Minibinder design against a Pseudonocardia polyketide cyclase/dehydrase

A tryptophan on a beta strand is the landmark of this site on the target, a polyketide cyclase/dehydrase from Pseudonocardia. The binder is a helical miniprotein of 65 residues. All structures and outcomes here are computed, and none is measured experimentally.

Target sequence: MVGVQRVMTVRTPAETVLRYLSDHGNSEIWDPTVRSSTRSDGGGPIVVGAAWRTVAVWGGRESELDHTLQELTAGRVVFVAENPAVSATEEIVVEPAEGGGSVVSFHARVRLKGLLKLAAPFLRREFERHGDELERILPPVLERLQGSAPAPPL

Starting binder sequence: MKKFKSRDAFIREFVRNLIEDMYARQMPPGMYLYVIEVIAKYHDEKTQRLMLETAREVLAELEAQ

This is the structural model for those sequences.
């Protein structure tokens, strides 16, 4: 099991942040390892069971993952991701902050399958680097949501 | 207890086993090299070359089957 966790503070209200992050298709904008993330369940409302086919890029190399929305509450979003080599959980917790903004906690956990587990110490460093990039990229993206009308209810 | 004849022999076996496991799991071929590259970069230049050369050799063998 390899994990990475980051906590970010933004001025965007929690409801707006949660709604944006519950759509994994938006990860194309804020996650540099995501080349594309497209609904694979025929579209429709974003509810538990919503699914995406994600093309991820690591070291210039593509791989595909199936993402499924496993949990969606007023303050928490959980995606599970799966392919033959790994299973991953991406947990996002969004808490209101005083002054109308939000504290966003991102926690990714990756279970490596088979002999790939022997690479865990080395891959941990790559995941930490990705967490640093996320912490730099995601807050400005979320801050830009404040200048827009709130998304319609799903 | 398995004994290896050299450090190089151990490294080749390690890389082979890892590539073969990932191949059996049907991972995209680029990911095999990425994983080996990530491991290799924490070793000296000679070891890095051995790991990457071994990975390419094993992949070629598997694709020829």
């Amino acid at each position: 099991m390899v994990g990475v966790q980051r906590v970010m503070t933004v001025r965007t209200p929690a409801e707006t942040v949660l709604r944006y992050l519950s759509d994994h298709g938006n990860s194309e904008i804020w996650d540099p390892t995501v080349r594309s993330s497209t609904r694979s369940d025929g579209g429709g409302p974003i509810v538990v069971g919503a699914a995406w086919r994600t093309v991820a890029v690591w070291g210039g190399r593509e791989s595909e993952l199936d993402h499924t929305l496993q949990e969606l509450t007023a303050g928490r979003v959980v995606f599970v991701a799966e392919n033959p080599a790994v299973s991953a959980t991406e947990e996002i917790v969004v808490e209101p902050a005083e002054g109308g903004g939000s504290v966003v906690s991102f926690h990714a956990r990756v279970r490596l399958k088979g002999l790939l587990k022997l690479a865990a110490p080395f891959l941990r460093r790559e995941f930490e680097r990705h967490g640093d990039e996320l912490e730099r990229i995601l807050p400005p993206v979320l801050e830009r949501l404040q200048g827009s009308a709130p998304a319609p209810p799903l | 207890m398995k004994k290896f004849k050299s450090r190089d022999a151990f490294i080749r076996e390690f890389v082979r086993n890892l590539i073969e496991d990932m191949y059996a799991r049907q991972m995209p071929p680029g990911m095999y090299l990425y994983v080996i590259e990530v491991i290799a970069k924490y070793h000296d230049e000679k070891t890095q070359r051995l790991m990457l050369e071994t990975a390419r050799e094993v992949l070629a063998e598997l694709e020829a089957q």

At the start, the binder's first helix sets Phe14 against target Leu118, Leu18 and Asp21 against target Leu115, and Arg25 against target Lys113. On its second helix, Tyr34 meets target Trp58, while Val38, Ile39 and Tyr42 gather around target Phe122. Each trial mutates the parent sequence, meaning the best design so far, and is compared with it.

Trial 1, L33F, probably leaves the binder holding the target about as tightly in the model. Binder Leu33, on the second helix, only grazes target Arg61, whereas phenylalanine packs against it. The added contact brings no evident benefit, and the mutation is not kept.

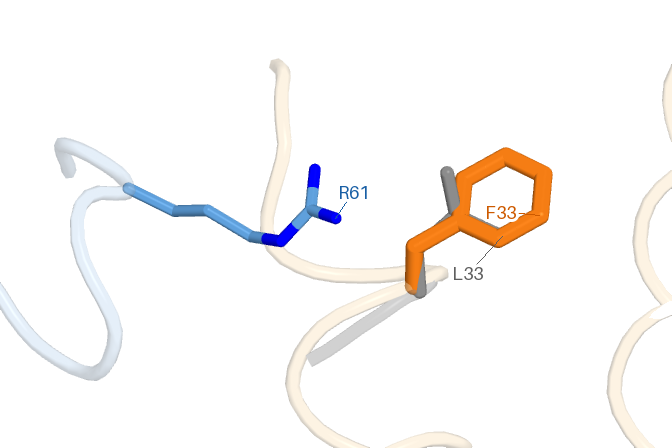
L33F beside target Arg61, with the old side chain gray, the new one orange and the target residue blue. Throughout, dashed lines are the polar contacts of just the one model drawn; a bond that most other predictions lack is treated as absent in the text.

For trial 2, M27F/G30Y/Y42W, predicted binding moves downward. In the parent sequence, Met27 touches target Ala85, the Gly30 backbone hydrogen-bonds to target Arg61, and Tyr42 lies against target Phe122 and Arg125. The larger aromatics may crowd these spots, but the variant cannot be placed reliably, and it is dropped.

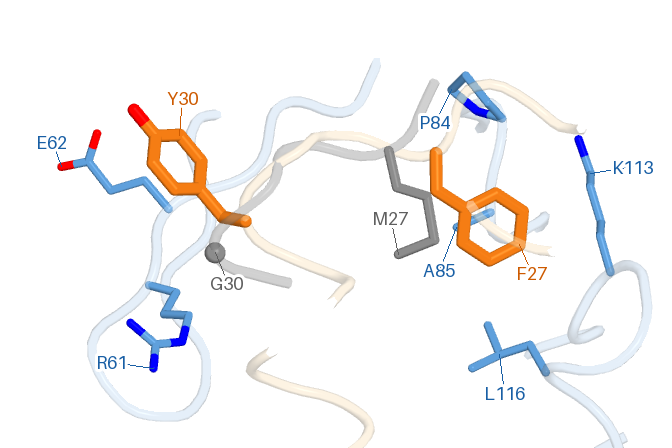
M27F and G30Y near target Arg61, Pro84, Ala85 and Lys113.

The predicted effect of V58T in trial 3 is favorable, and it enters the parent sequence. Binder position 58, on the third helix, has no steady target contact with either side chain. Elsewhere, binder His43 loses its packing against target Phe122. The contacts do not explain the gain.

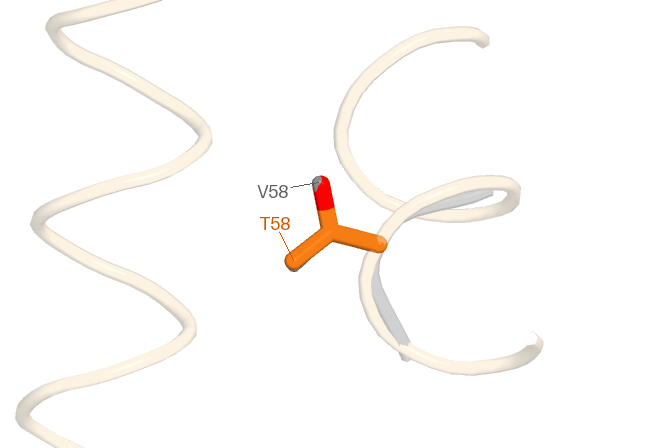
V58T, with no target residue near enough to be drawn.

Trial 4, M31G, is a predicted regression from the parent sequence. Binder Met31, on the second helix, rests on target Ser63, while glycine only brushes target Glu62. Binder Arg25 also loses its hydrogen bond to the backbone of target Pro84. Glycine plausibly both removes packing and loosens the helix, and Met31 stays.

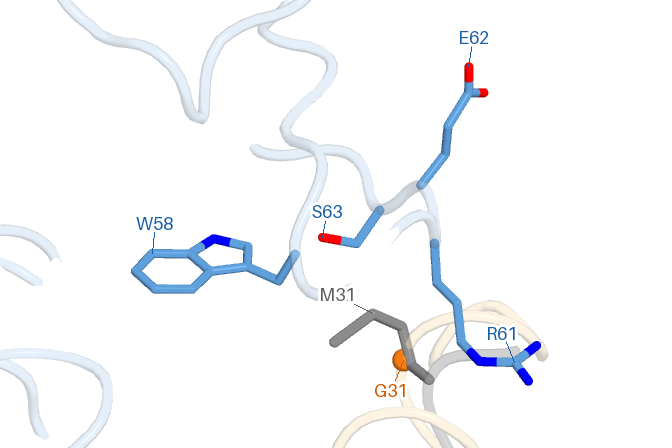
M31G with target Trp58, Arg61, Glu62 and Ser63.

With L18S/P28G/V38W in trial 5, modelled binding appears greatly diminished, and no dependable pose emerges. Binder Leu18 normally covers target Leu115 and Leu116, binder Val38 fits against target Phe122, Leu123 and Glu126, and binder Pro28 has no steady contact. Serine may be too small and polar for the leucines, and tryptophan too large for the valine's space. None is kept.

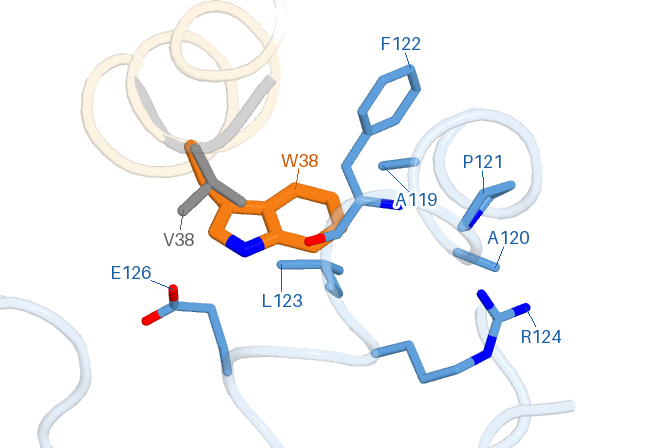
V38W, laid onto the earlier design's pose, near target Phe122, Leu123 and Glu126.

Given D21M/M27T/M31E in trial 6, the binder's hold is expected to loosen sharply. Binder Asp21, Met27 and Met31 contact target Leu115, Ala85 and Ser63 respectively, but the contacts of their replacements are uncertain. A new glutamate near target Glu62 could be repelled, though its effect is not isolated. The parent sequence stands.

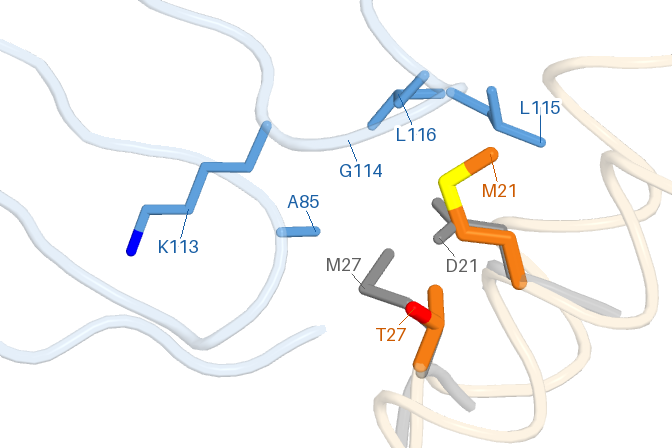
D21M and M27T, laid onto the earlier design's pose, near target Ala85, Lys113 and Leu115.

Trial 7, G30V/Y34M/V38W, is predicted to leave the binder attached far less tightly, with no trustworthy pose, and is discarded. Binder Tyr34 lies against target Trp58, Gly59 and Arg61 and hydrogen-bonds to target Glu126, and methionine offers neither ring nor hydroxyl. The other mutations add bulk beside target Arg61 and Phe122, which may compound the loss.

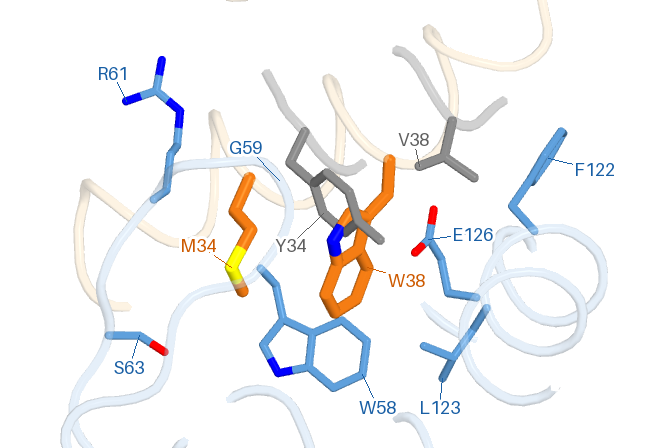
Y34M and V38W among target Trp58, Arg61, Phe122 and Glu126.

For trial 8, D21F/R25I/G30Y, computed binding falls steeply, and the set is rejected. Binder Arg25 lies along target Pro84 and Lys113 and donates a hydrogen bond to that proline's backbone, which an isoleucine side chain cannot do. The new rings near target Leu115 and Arg61 may also fit poorly, but the pose is too uncertain to tell.

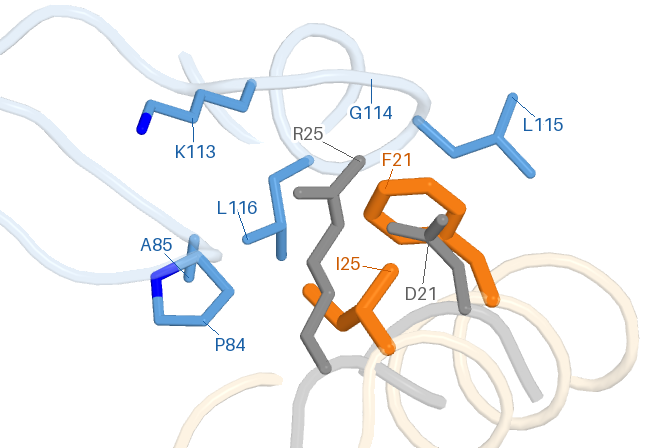
D21F and R25I near target Pro84, Lys113 and Leu115.

The predicted effect of F14D/Y34R/V35M in trial 9 is strongly detrimental. Binder Phe14 and Val35 ordinarily cover target Leu118 and Leu116 respectively. Aspartate is a poor partner for leucine, and arginine in place of binder Tyr34 could bring like charge close to target Arg61. These are inferences, since the variant has no reliable placement, and it is not kept.

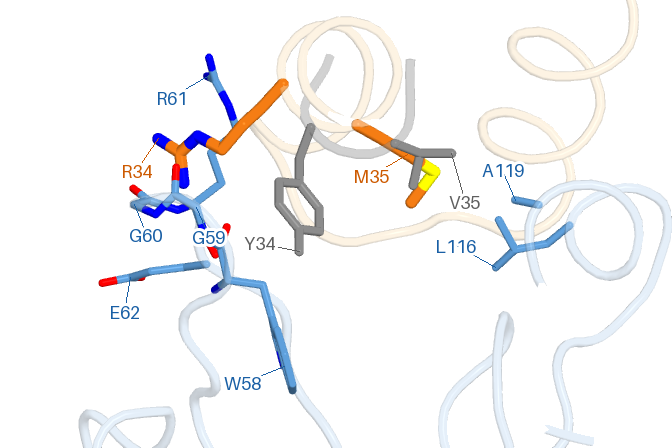
Y34R and V35M, laid onto the earlier design's pose, near target Trp58, Arg61 and Leu116.

Trial 10, L18D/D21A/L33H, is a large predicted regression and is set aside. Binder Leu18 and Asp21 both contact target Leu115 in the parent sequence, where Leu33 now rests on target Arg61. The new contacts are unresolved, although a charge facing the target's leucines is one plausible cost.

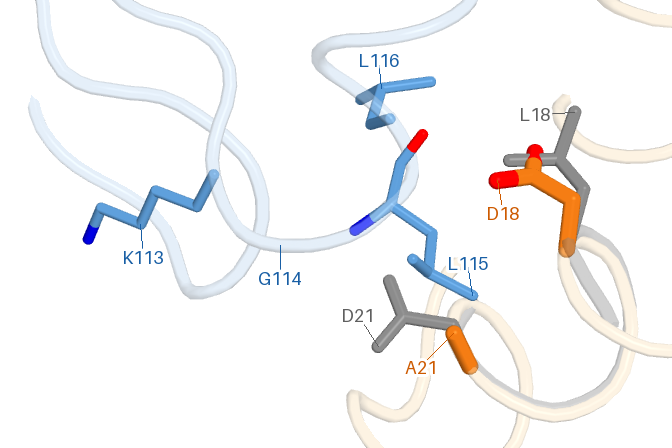
L18D and D21A, laid onto the earlier design's pose, near target Leu115 and Leu116.

With R25K/V38T/Y42F in trial 11, modelled binding appears much diminished. Binder Lys25 only skims target Pro84, without the arginine's hydrogen bond. Binder Thr38 keeps target Leu123 but loses Phe122 and Glu126, and binder Phe42 sits on target Phe122 as the tyrosine does. Even conservative mutations seem able to thin the interface, and these are not carried forward.

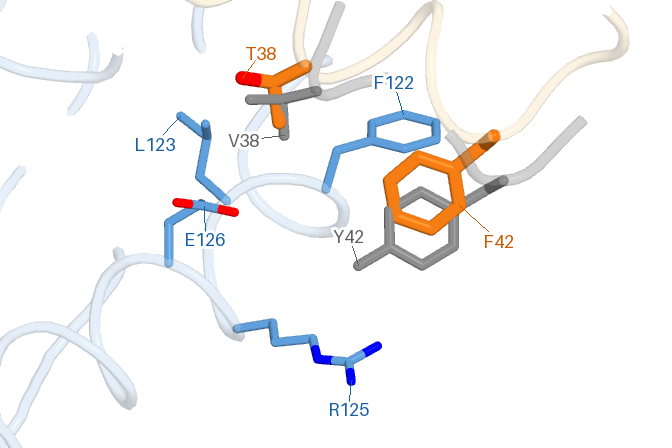
V38T and Y42F with target Phe122, Leu123, Arg125 and Glu126.

Given L18I/M27R/I39V in trial 12, the hold is expected to loosen greatly, and the pose becomes doubtful. The mutations alter the binder's branching against target Leu115 and Leu116, put a charge by target Ala85, and shorten a side chain touching target Phe122. Shape may matter as well as hydrophobicity, but the causes cannot be separated. The parent sequence is retained.

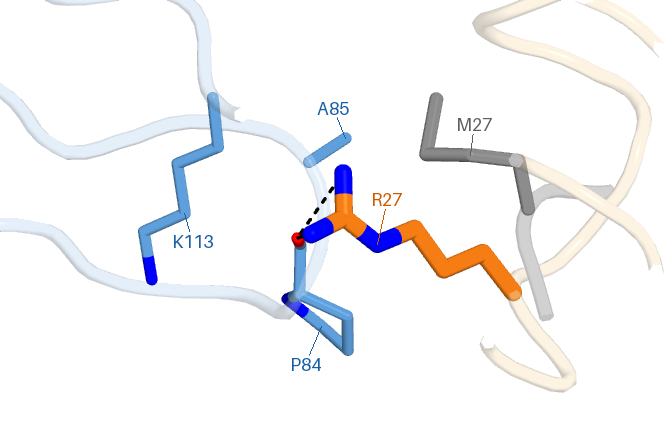
M27R near target Pro84, Ala85 and Lys113.

Trial 13, N17W, probably leaves the binder less tightly bound in the model. Binder position 17, on the first helix, only grazes target Leu115 as either asparagine or tryptophan. The large ring gains no packing, though the contacts do not explain an actual loss. It is dropped.

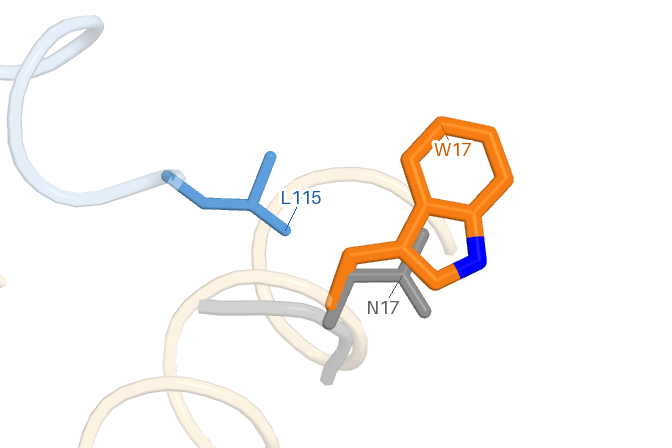
N17W beside target Leu115.

For trial 14, K3T/N17S/H43F, predicted binding moves upward, and all three join the parent sequence. Binder loop positions 3 and 43 lack steady target contacts before and after, and binder Ser17 brushes target Leu115 just as asparagine does. No contact accounts for the gain, and no single mutation can take the credit.

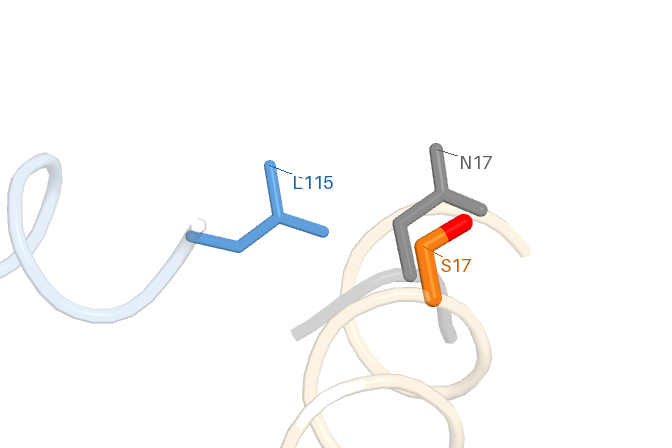
N17S beside target Leu115.

The predicted effect of S17P in trial 15 is detrimental, so serine stays. The faint contact with target Leu115 persists, while binder Pro28 gains contact with target Ser63 and binder Met27 loses target Asn83. Proline lacks the backbone NH used in helical hydrogen bonds, so it may distort the first helix and shift the following loop.

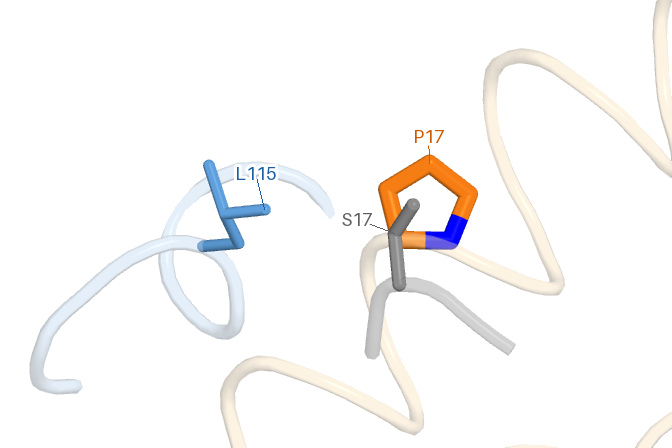
S17P beside target Leu115.

Trial 16, Y34G, is a large predicted regression and is rejected. Glycine hardly reaches target Trp58, Gly59 and Arg61, and the hydrogen bond to target Glu126 disappears. Binder Arg25 and Met27 also lose target Pro84 and Asn83 respectively. New packing by binder Glu37, Tyr42 and Phe43 on target Gly59, Arg125 and Phe122 does not compensate. This lone mutation suggests that the tyrosine anchors the binder across the target's strand and helix.

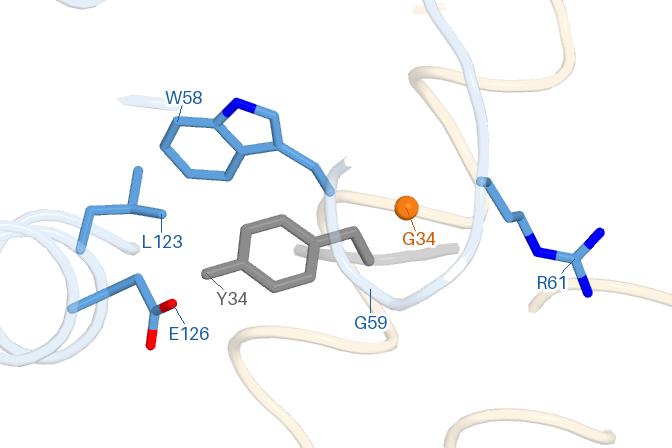
Y34G with target Trp58, Gly59, Arg61, Leu123 and Glu126.

With M27V/P28K/Y32S in trial 17, modelled binding appears enhanced, and the set is kept. Binder Met27 covers target Asn83, Pro84 and Ala85, whereas valine only skims the alanine. Binder Lys28, unlike the proline, lightly touches target Glu62 and Glu64, where its positive charge may help. Binder position 32 still has no steady contact. Binder Arg25 gains target Ala85, while target Arg61 trades contact with binder Leu33 for packing with binder Met31 and a hydrogen bond to the binder's Gly30 backbone. The loop may settle better, but the gain belongs to the set as a whole.

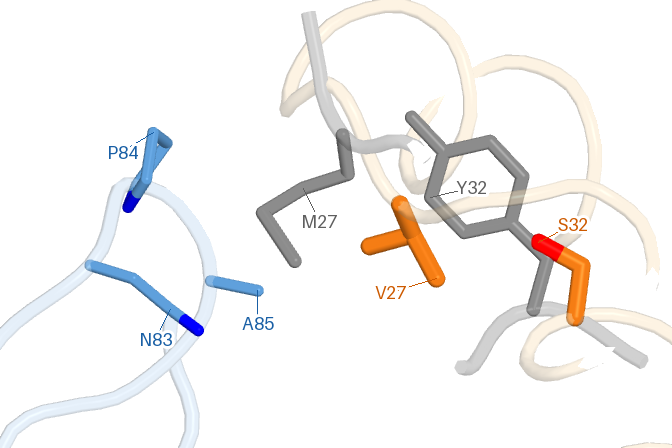
M27V and Y32S, shown with target Asn83, Pro84 and Ala85.

The best design overall carries K3T/N17S/M27V/P28K/Y32S/H43F/V58T. It is predicted to bind far better than the start, and its interface is modelled with confidence.

Final binder sequence: MKTFKSRDAFIREFVRSLIEDMYARQVKPGMSLYVIEVIAKYFDEKTQRLMLETARETLAELEAQ

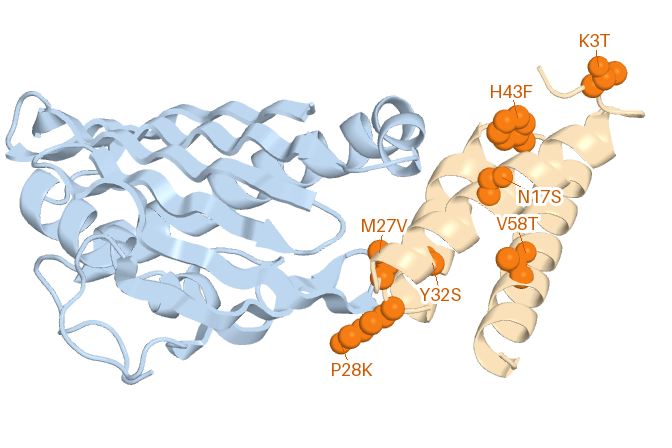
The final complex, with the target pale blue, the binder pale orange and side chains that differ from the start as orange spheres.

The predictions favor a binder with tyrosine at position 34, its ring against target Trp58, Gly59 and Arg61 and its hydroxyl available to target Glu126. They also favor methionine over glycine at binder position 31, beside the same strand region. Support for the remaining positions comes from contacts and combined mutations. Hydrophobic binder residues Phe14, Leu18, Met22 and Val35 cover target Leu115, Leu116 and Leu118, while the binder's compact Val38, branched Ile39 and aromatic Tyr42 surround target Phe122. Binder Asp21 and Arg25 hydrogen-bond to the target backbone at Leu115 and Pro84, and target Arg61 is held by the binder's Gly30 backbone and a salt bridge from its Glu37.

The predictions disfavor glycine at binder positions 31 and 34 and proline or tryptophan at 17. Less certainly, they disfavor polar side chains at binder positions 14 and 18, added bulk at 30 and 38, and replacement of Asp21 or Arg25. The favored designs keep the central contact residues and vary the edge of the interface or positions away from it.